# A minibinder on a Frondihabitans NAD(P)-binding domain

The binder covers two helical stretches of its target and the edge of a neighbouring loop, a surface that mixes charged side chains with small nonpolar patches. The target is an NAD(P)-binding domain-containing protein from Frondihabitans, and the binder is a 91-residue minibinder. All structures and outcomes here are computed, and none comes from an experiment.

Target sequence: MARIAIVGGNGLTARHLISRLSARGDEALALVRSGDQGPTIEALGGTPVVLDLVSSSVDDYADALRGADAVVFAAGVGGNGGDVNAVDRDGSIKSIDAAAAAGLRRFVQISAVGASGGTPSSLSGPFWEAYYAAKRAGDAHLRDSGLDWTILEPGALTEDLAADGIELGTRVSSVPISRADVAATVVAVLDEPASIGFTWELVGGDTPVVDAVKAAVAR

Starting binder: DEEAKEVVKDLREALKENPDLDPDIKIFILEYFEEGGVEKEERYVELIDYVEKNADDEQQKIARAILRRVLEEHHKHHGDYDEVLALLSEH

This is the structural model for those sequences.
Amino acid sequence: MARIAIVGGNGLTARHLISRLSARGDEALALVRSGDQGPTIEALGGTPVVLDLVSSSVDDYADALRGADAVVFAAGVGGNGGDVNAVDRDGSIKSIDAAAAAGLRRFVQISAVGASGGTPSSLSGPFWEAYYAAKRAGDAHLRDSGLDWTILEPGALTEDLAADGIELGTRVSSVPISRADVAATVVAVLDEPASIGFTWELVGGDTPVVDAVKAAVAR
Amino acid sequence: DEEAKEVVKDLREALKENPDLDPDIKIFILEYFEEGGVEKEERYVELIDYVEKNADDEQQKIARAILRRVLEEHHKHHGDYDEVLALLSEH
């Protein structure tokens, strides 16, 4: 039984991750900015912790992470027009520094297609350019951190039910992927230590999630 | 509105009490009601169809029990749910 800390714990992808971890008997520690999100987290089987990513210190965040087996960074402003530098960039950097300060090693980052420079994003304009710059900065900090990291770069997200079918690699198609399949992939990389040190683009495809991760680590 | 909030509150309790429900089906049901599903009867038919097509027999039984509980709490405010409750009938 693992204890997984999820930064951005009430996000759309995080909800799927919480529910999946709980269903297999893991403890999902969901870090959320507001206590009013607690009942939802508990309904999905998670443990809510109220700690605002933007305003909290590294030390406060480290205290919240202490005792976890891994951290998943799932925070982001999405398309809602929030401050990508405060959340996606600085929040990622803070979470990485807090994980290191807490003595944790395993860190899975949810980034985005377009950040690594493999498959180009189809999204453009000032907001999206700032978004990818913020993701890129957090990803660079993680790569330099010395943690046991994996970076996933999902493509276009849907709310569809999990298909258990993905394409995972360094150059992928433009097939949309459900948030449920992103969460399934996070679980699979948490179960696969060989995934440490990889950055993978992640889209919808025809290969079962576990098989896709096993194939990707073998390349 | 206040009625939708009460439905979502009851749903949260029902989900918490049913840890064996498929994790993705839990999210679909929760978000469907959060988006105002309680306000529109035709959305319940879509929800039932989704569950029937995507869940095995045991998961359907759990999902139907949750939906029946929530809809019966809501039924007294919207008399048109009799068809949906009939679709949730026990088998």

At the start, binder helix 2 lies along target Arg15, His16, Ser19, Arg20 and Ala23. Binder helix 1 meets target Pro39, Thr40 and Ala43, and helix 3 reaches target Leu161 in the loop. Each trial makes one or more swaps in the incumbent, the best design so far, and is compared with it.

## Helix 2 and the Arg15–Arg20 face

Trial 1 combines K16I, I27H, E31F and Y50W, which make for a much worse predicted binder. Binder Ile27 originally nestles among target Arg15, His16, Ser19 and Leu44, and binder Glu31 forms a salt bridge with Arg15. On either side, binder Lys16 rests on target Ala43 and binder Tyr50 on target Leu161. The variant has no reliable pose, so crowding by the new rings is only a possible explanation.

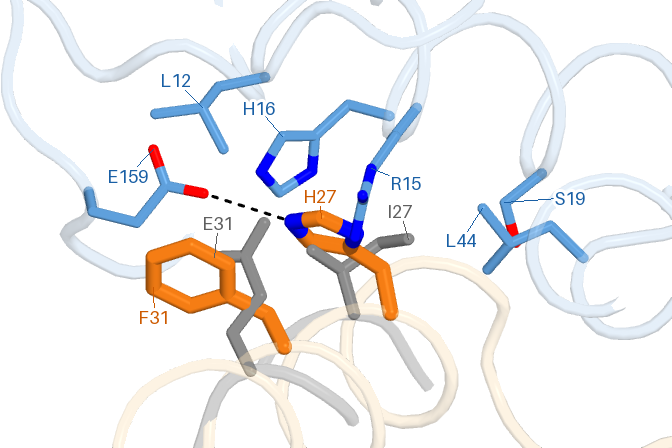
I27H and E31F near target Arg15, His16 and Glu159, with old side chains gray, new ones orange and target residues blue. In every panel, a dashed line is a polar contact in that particular model; only those that persist from model to model count as bonds in the text.

Trial 2 makes D24Q, K26S, I27Q and E34W, all in helix 2, and predicted binding falls far behind the incumbent's. In the incumbent, binder Asp24 hydrogen-bonds to target His16 and pairs with Arg20, while binder Glu34 pairs with target Arg15. The swaps remove both acids, make position 27 polar and shorten the lightly touching binder Lys26. No dependable pose emerges, plausibly because this basic face loses its charge partners.

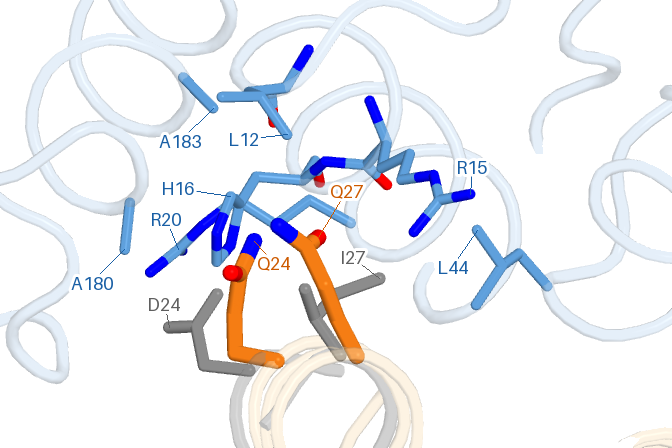
D24Q and I27Q, laid onto the earlier design's pose, near target Arg15, His16 and Arg20.

## Helices 1 and 2 across both target helices

Trial 3 is V8F, in helix 1, and no effect on affinity is expected. Neither valine nor phenylalanine keeps steady contact with the target. Nearby, binder Arg12 trades its hydrogen bond to target Thr40 for packing against it. The ring adds nonpolar surface where the target apparently cannot use it.

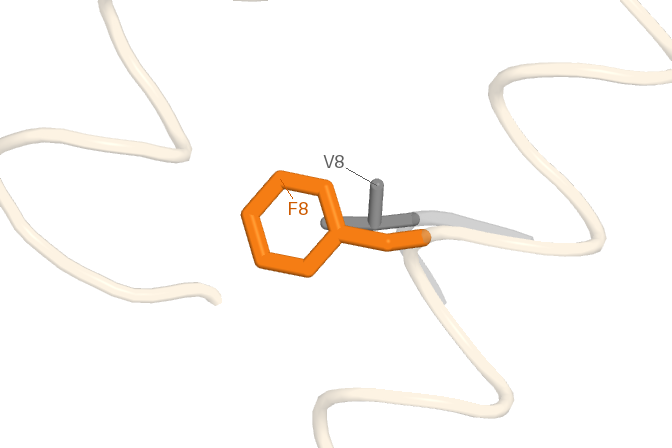
V8F, with no target residue close enough to draw.

Trial 4 brings together R12E, L15A, P23V and Y50W, giving a far poorer binder in the prediction. Binder Arg12 starts out lying against target Pro39 and Ala43 and hydrogen-bonding to Thr40, while binder Leu15 grazes Ala43. Binder Pro23 sits against target Ser19, Arg20 and Ala23, and binder Tyr50 against the loop. With all three contacting helices altered and no trustworthy pose, the loss cannot be traced to one swap.

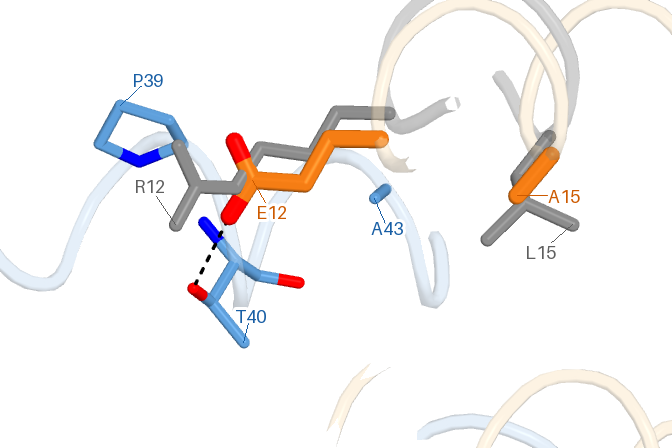
R12E and L15A beside target Pro39, Thr40 and Ala43.

Trial 5 tests I27W alone, and its modelled binding trails the incumbent's badly. Tryptophan keeps contact with target Arg15 and His16 but loses Ser19 and Leu44. Binder Lys26 now packs on target Leu44, and binder Leu30 and Glu34 pick up target Thr40. These gains do not compensate, which suggests that the large ring shifts helix 2 out of a snug seat.

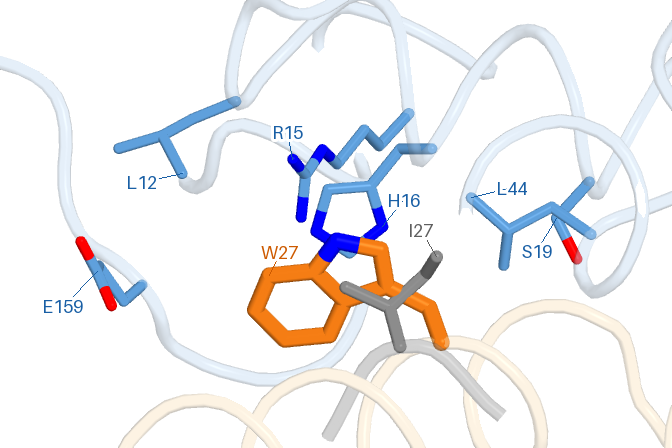
I27W among target Arg15, His16, Ser19 and Leu44.

Trial 6 is R12A, and the expected effect on affinity is detrimental. Alanine still touches target Pro39 but cannot reach Ala43 or hydrogen-bond to Thr40. Farther away, binder Pro23 loses its backbone hydrogen bond to target Ser19, and both it and binder Asp24 lose their hold on target Arg20. A long side chain at position 12 may therefore help steady the whole binder.

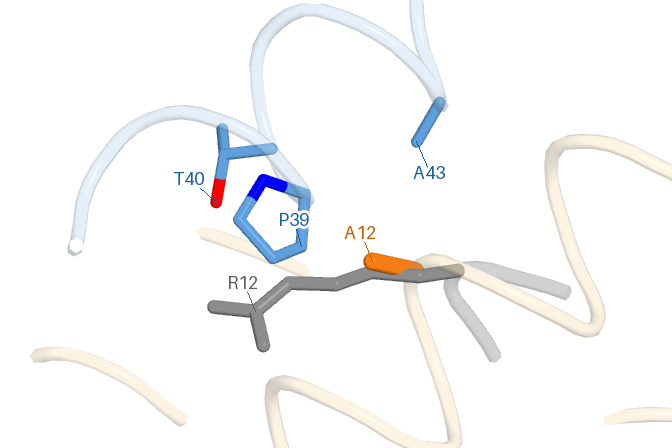
R12A facing target Pro39, Thr40 and Ala43.

Trial 7 places P23H, D24N, L30F and E34D in helix 2, and the result is predicted to be a much weaker binder. Rings replace the compact binder Pro23 and binder Leu30, which only brushes the target. Asparagine removes the charge that pairs with target Arg20, and aspartate shortens the reach toward target Arg15. Any of these could matter, and the model offers no reliable pose to separate them.

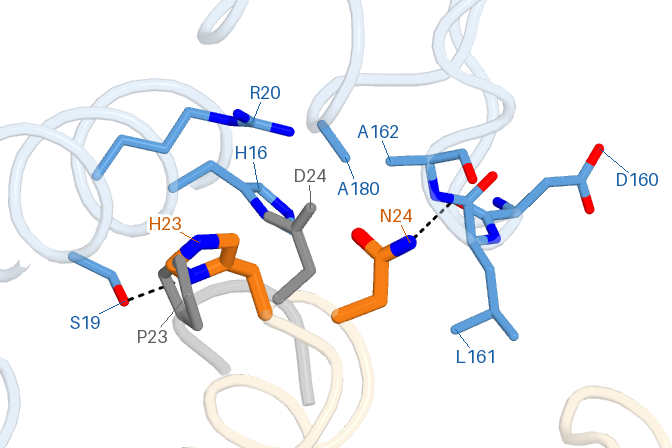
D24N and P23H near target His16, Ser19 and Arg20.

Trial 8 is I27V, and its computed binding surpasses the incumbent's. Valine, one carbon smaller, lets go of target Ser19 but keeps Arg15, His16 and Leu44. New packing appears around it: binder Ile25 on target Leu161, binder Lys26 on target Leu44, and binder Glu31 on target Arg15. Taken with the tryptophan result, this suggests that a smaller nonpolar side chain lets helix 2 settle closer. I27V is carried forward in the new incumbent.

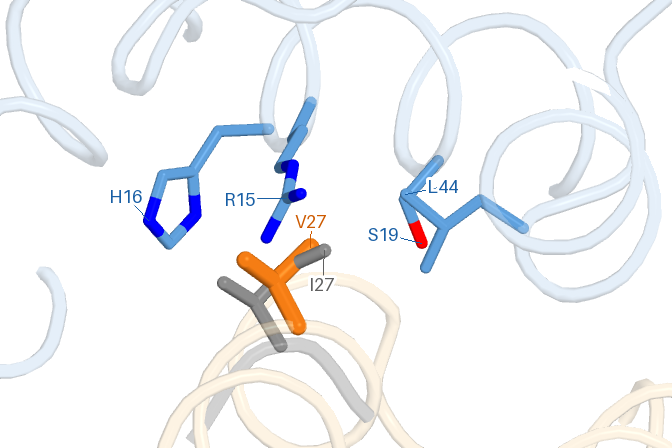
I27V among target Arg15, His16, Ser19 and Leu44.

## The periphery and the Ala43–Leu44 patch

Trial 9 is V45K, in helix 3, with no change in affinity expected. Neither side chain has a lasting contact with the target, so the added positive charge seems to have no partner there. The incumbent keeps its valine.

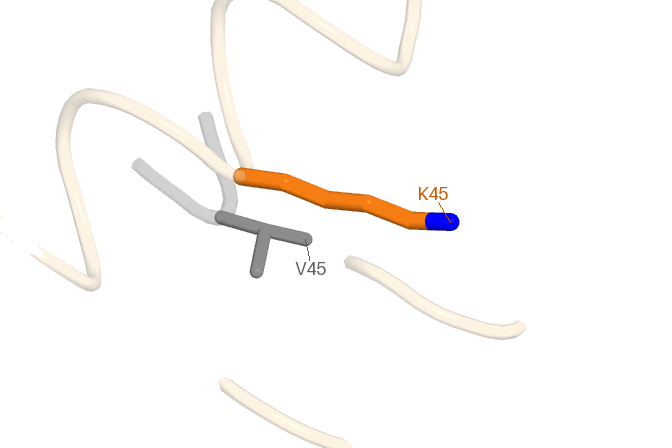
V45K, with no target residue near enough to show.

Trial 10 is K16A, in helix 1, which leaves predicted binding about the same. In the incumbent, binder Lys16 lies against target Glu42 and Ala43, whereas alanine only skims them. The lysine forms no salt bridge despite the neighbouring acid, and its packing appears dispensable. The swap is not adopted.

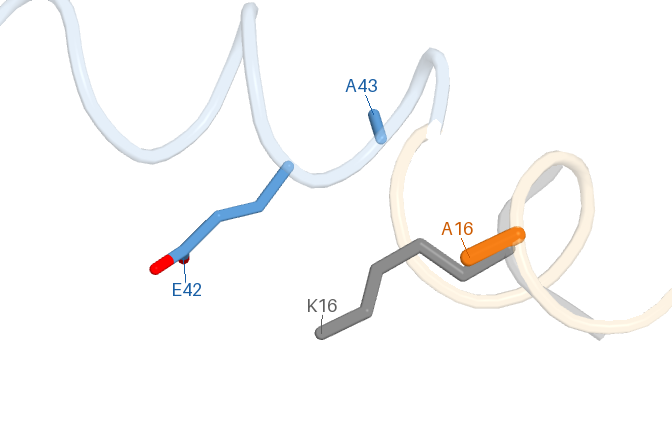
K16A beside target Glu42 and Ala43.

Trial 11 combines L15Q, K16R, K26Q and L30M, and modelled binding lags behind the incumbent's. Binder Gln15 gains a hydrogen bond to the backbone of target Ala43, and binder Gln26 trades packing on target Leu44 for a hydrogen bond to Ser19. Binder Met30 touches target Thr40 as well as Leu44. In helix 1, Arg16 loses steady contact, and Arg12 gives up target Pro39 to binder Val8 while gaining target Glu42. New hydrogen bonds need not be a net gain, since polar groups must shed water to form them, but no single swap can be blamed.

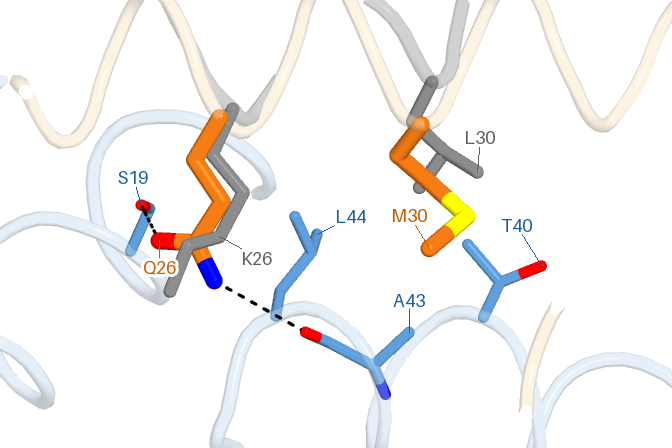
L30M and K26Q near target Ser19, Thr40, Ala43 and Leu44.

Trial 12 makes K26R, L30I, D49R and Y50F, with little or no effect on predicted affinity. Binder Arg26 and Ile30 preserve the packing on target Leu44, and Ile30 adds Ala43. Binder position 49 stays out of steady contact. Binder Phe50 still rests on target Leu161 but lacks the hydroxyl through which the incumbent's tyrosine bonds to that residue's backbone. The contact-making swaps are conservative and appear tolerated as a set, though none is kept from this trial.

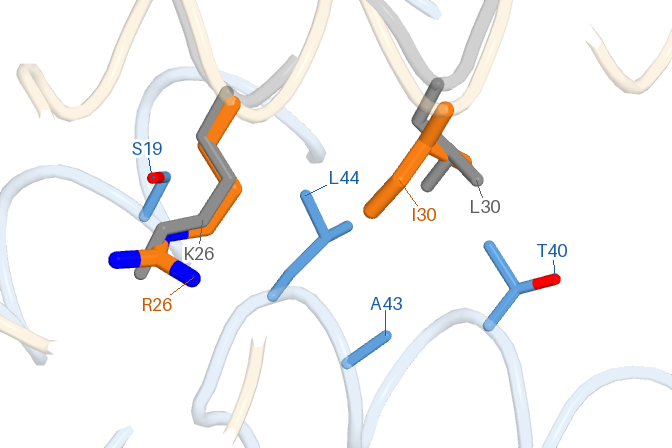
L30I and K26R near target Thr40, Ala43 and Leu44.

## Helix 2 from Pro23 to Glu34

Trial 13 introduces P23L, V27E, E31R and E34K, making for a far worse binder by prediction. Binder Glu31 and Glu34 both pair with target Arg15 in the incumbent, and Glu34 also hydrogen-bonds to target Thr40. The swaps face that arginine with positive charges, put an acid in the nonpolar seat at position 27 and enlarge position 23. Repulsion is a likely contributor, though there is no credible pose to confirm it.

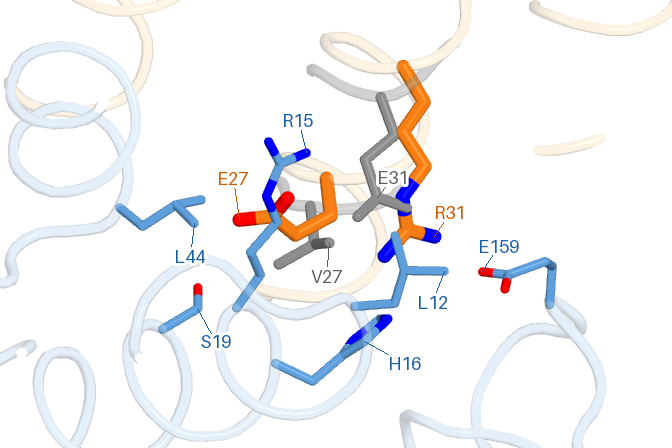
E31R and V27E, laid onto the earlier design's pose, near target Arg15, His16 and Glu159.

Trial 14 isolates P23F, and predicted binding drops far below the incumbent's. Phenylalanine keeps the backbone hydrogen bond to target Ser19 and the packing on Ser19, Arg20 and Ala23, so the contacts do not explain the loss. Proline's rigidity may help shape the start of helix 2, or the larger ring may fit poorly.

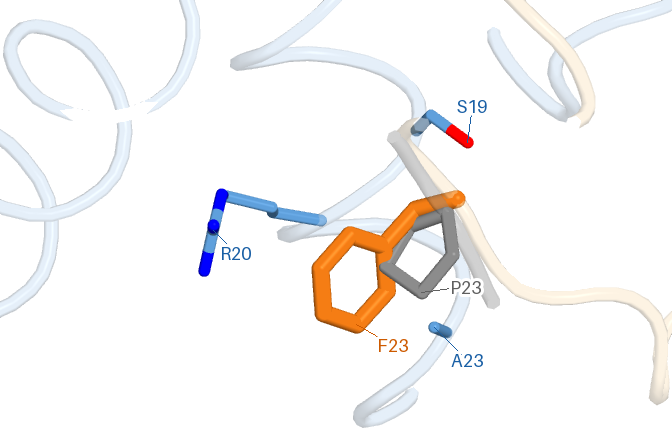
P23F against target Ser19, Arg20 and Ala23.

Trial 15 combines D24G, I25V, L30H and E31H, and the computed effect on affinity is severely detrimental. Glycine removes the side chain that holds target His16, Arg20 and Ala180, and it tends to loosen helices. The other swaps shorten the side chain on target Leu161, put a polar ring by target Leu44 and remove an acid from target Arg15. The variant finds no convincing pose, leaving each swap's share unknown.

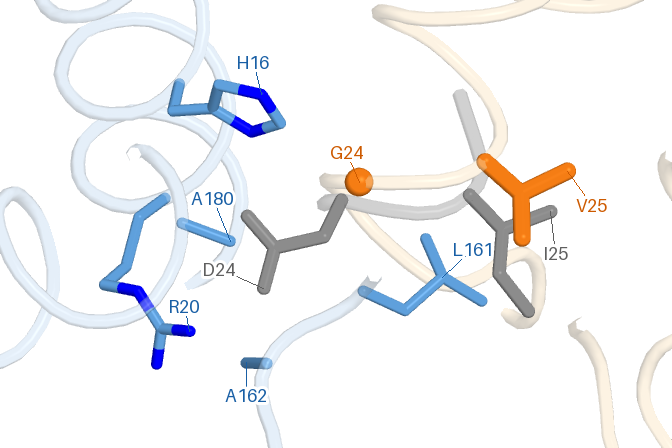
D24G and I25V near target His16, Arg20, Leu161 and Ala180.

Trial 16 is D24K alone, which is predicted to make a much worse binder. Binder Asp24 hydrogen-bonds to target His16, forms a salt bridge with Arg20 and fits against Ala180. Lysine brings a longer, positive side chain to that spot, and no reliable pose remains. This points to a need for a short acid, consistent with the losses in the variants carrying glutamine, asparagine or glycine here.

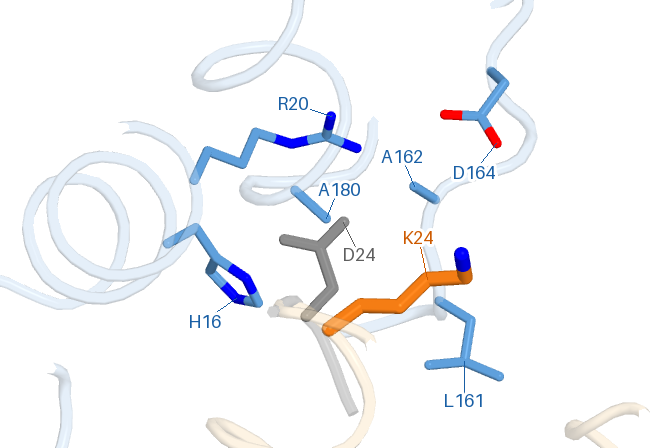
D24K near target His16, Arg20 and Ala180.

## Polar contacts at Thr40 and Arg15

Trial 17 makes R12Q, K26R, E31N and R64K, and predicted binding exceeds the incumbent's. Binder Gln12 retains arginine's packing on target Pro39 and Ala43 and its hydrogen bond to Thr40. Binder Arg26 stays on target Leu44, and position 64, in helix 4, has no steady contact before or after. Binder Asn31 replaces a salt bridge and packing against target Arg15 with a hydrogen bond, and no longer holds a negative charge near target Glu159. Relief of that repulsion may help, but no variant isolates it. All four swaps are carried forward.

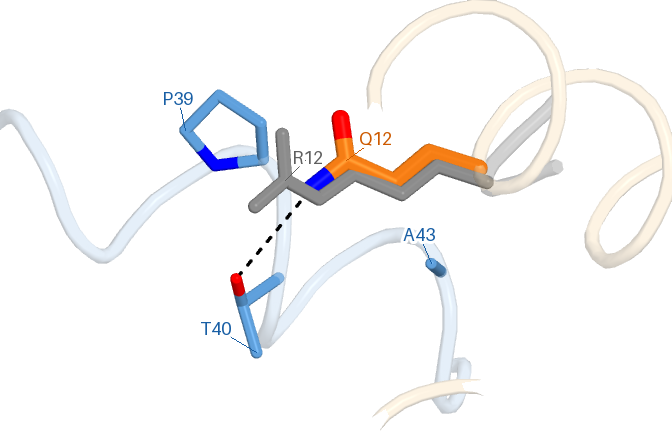
R12Q facing target Pro39, Thr40 and Ala43.

## The resulting design

The best design overall comes from trial 17 and carries R12Q, K26R, I27V, E31N and R64K. It is predicted to bind far better than the starting design, and its interface is modelled with confidence.

Final binder: DEEAKEVVKDLQEALKENPDLDPDIRVFILNYFEEGGVEKEERYVELIDYVEKNADDEQQKIAKAILRRVLEEHHKHHGDYDEVLALLSEH

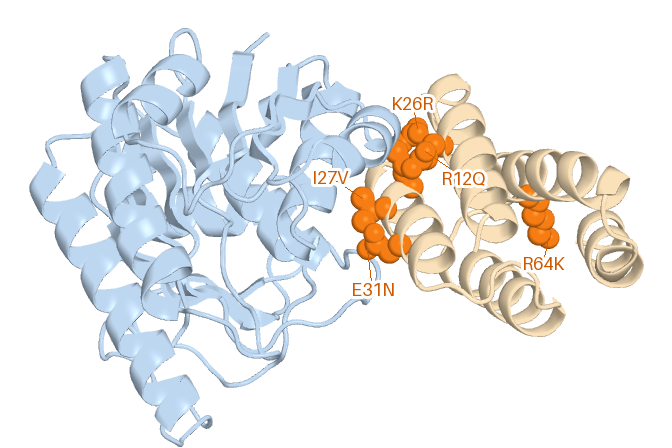
The whole final complex, with the target pale blue, the binder pale orange and side chains that differ from the start as orange spheres.

## What the target wants

The predictions favor an interface carried by binder helix 2. They prefer proline at position 23, against target Ser19, Arg20 and Ala23, and aspartate at 24, engaging target His16 and Arg20. At 27, a small nonpolar side chain suits the seat by target Arg15 and His16, with valine ahead of isoleucine and tryptophan far behind.

The best design meets target Arg15 with binder Glu34 and the neutral Asn31, which avoids placing an acid beside target Glu159. Neither position is tested alone. Binder position 12 appears to need enough length and polarity to span target Pro39, Thr40 and Ala43, as arginine and glutamine do. Lysine or arginine at binder position 26 and leucine or isoleucine at 30 cover target Leu44, while binder Asn54 rests on target Leu161.

The predictions argue against bulky rings at binder positions 23 and 27, a positive charge at 24 and trimming 12 to alanine. With less certainty, they also disfavor positive charges facing target Arg15. The single swaps tried at binder positions 8, 16 and 45 make little predicted difference.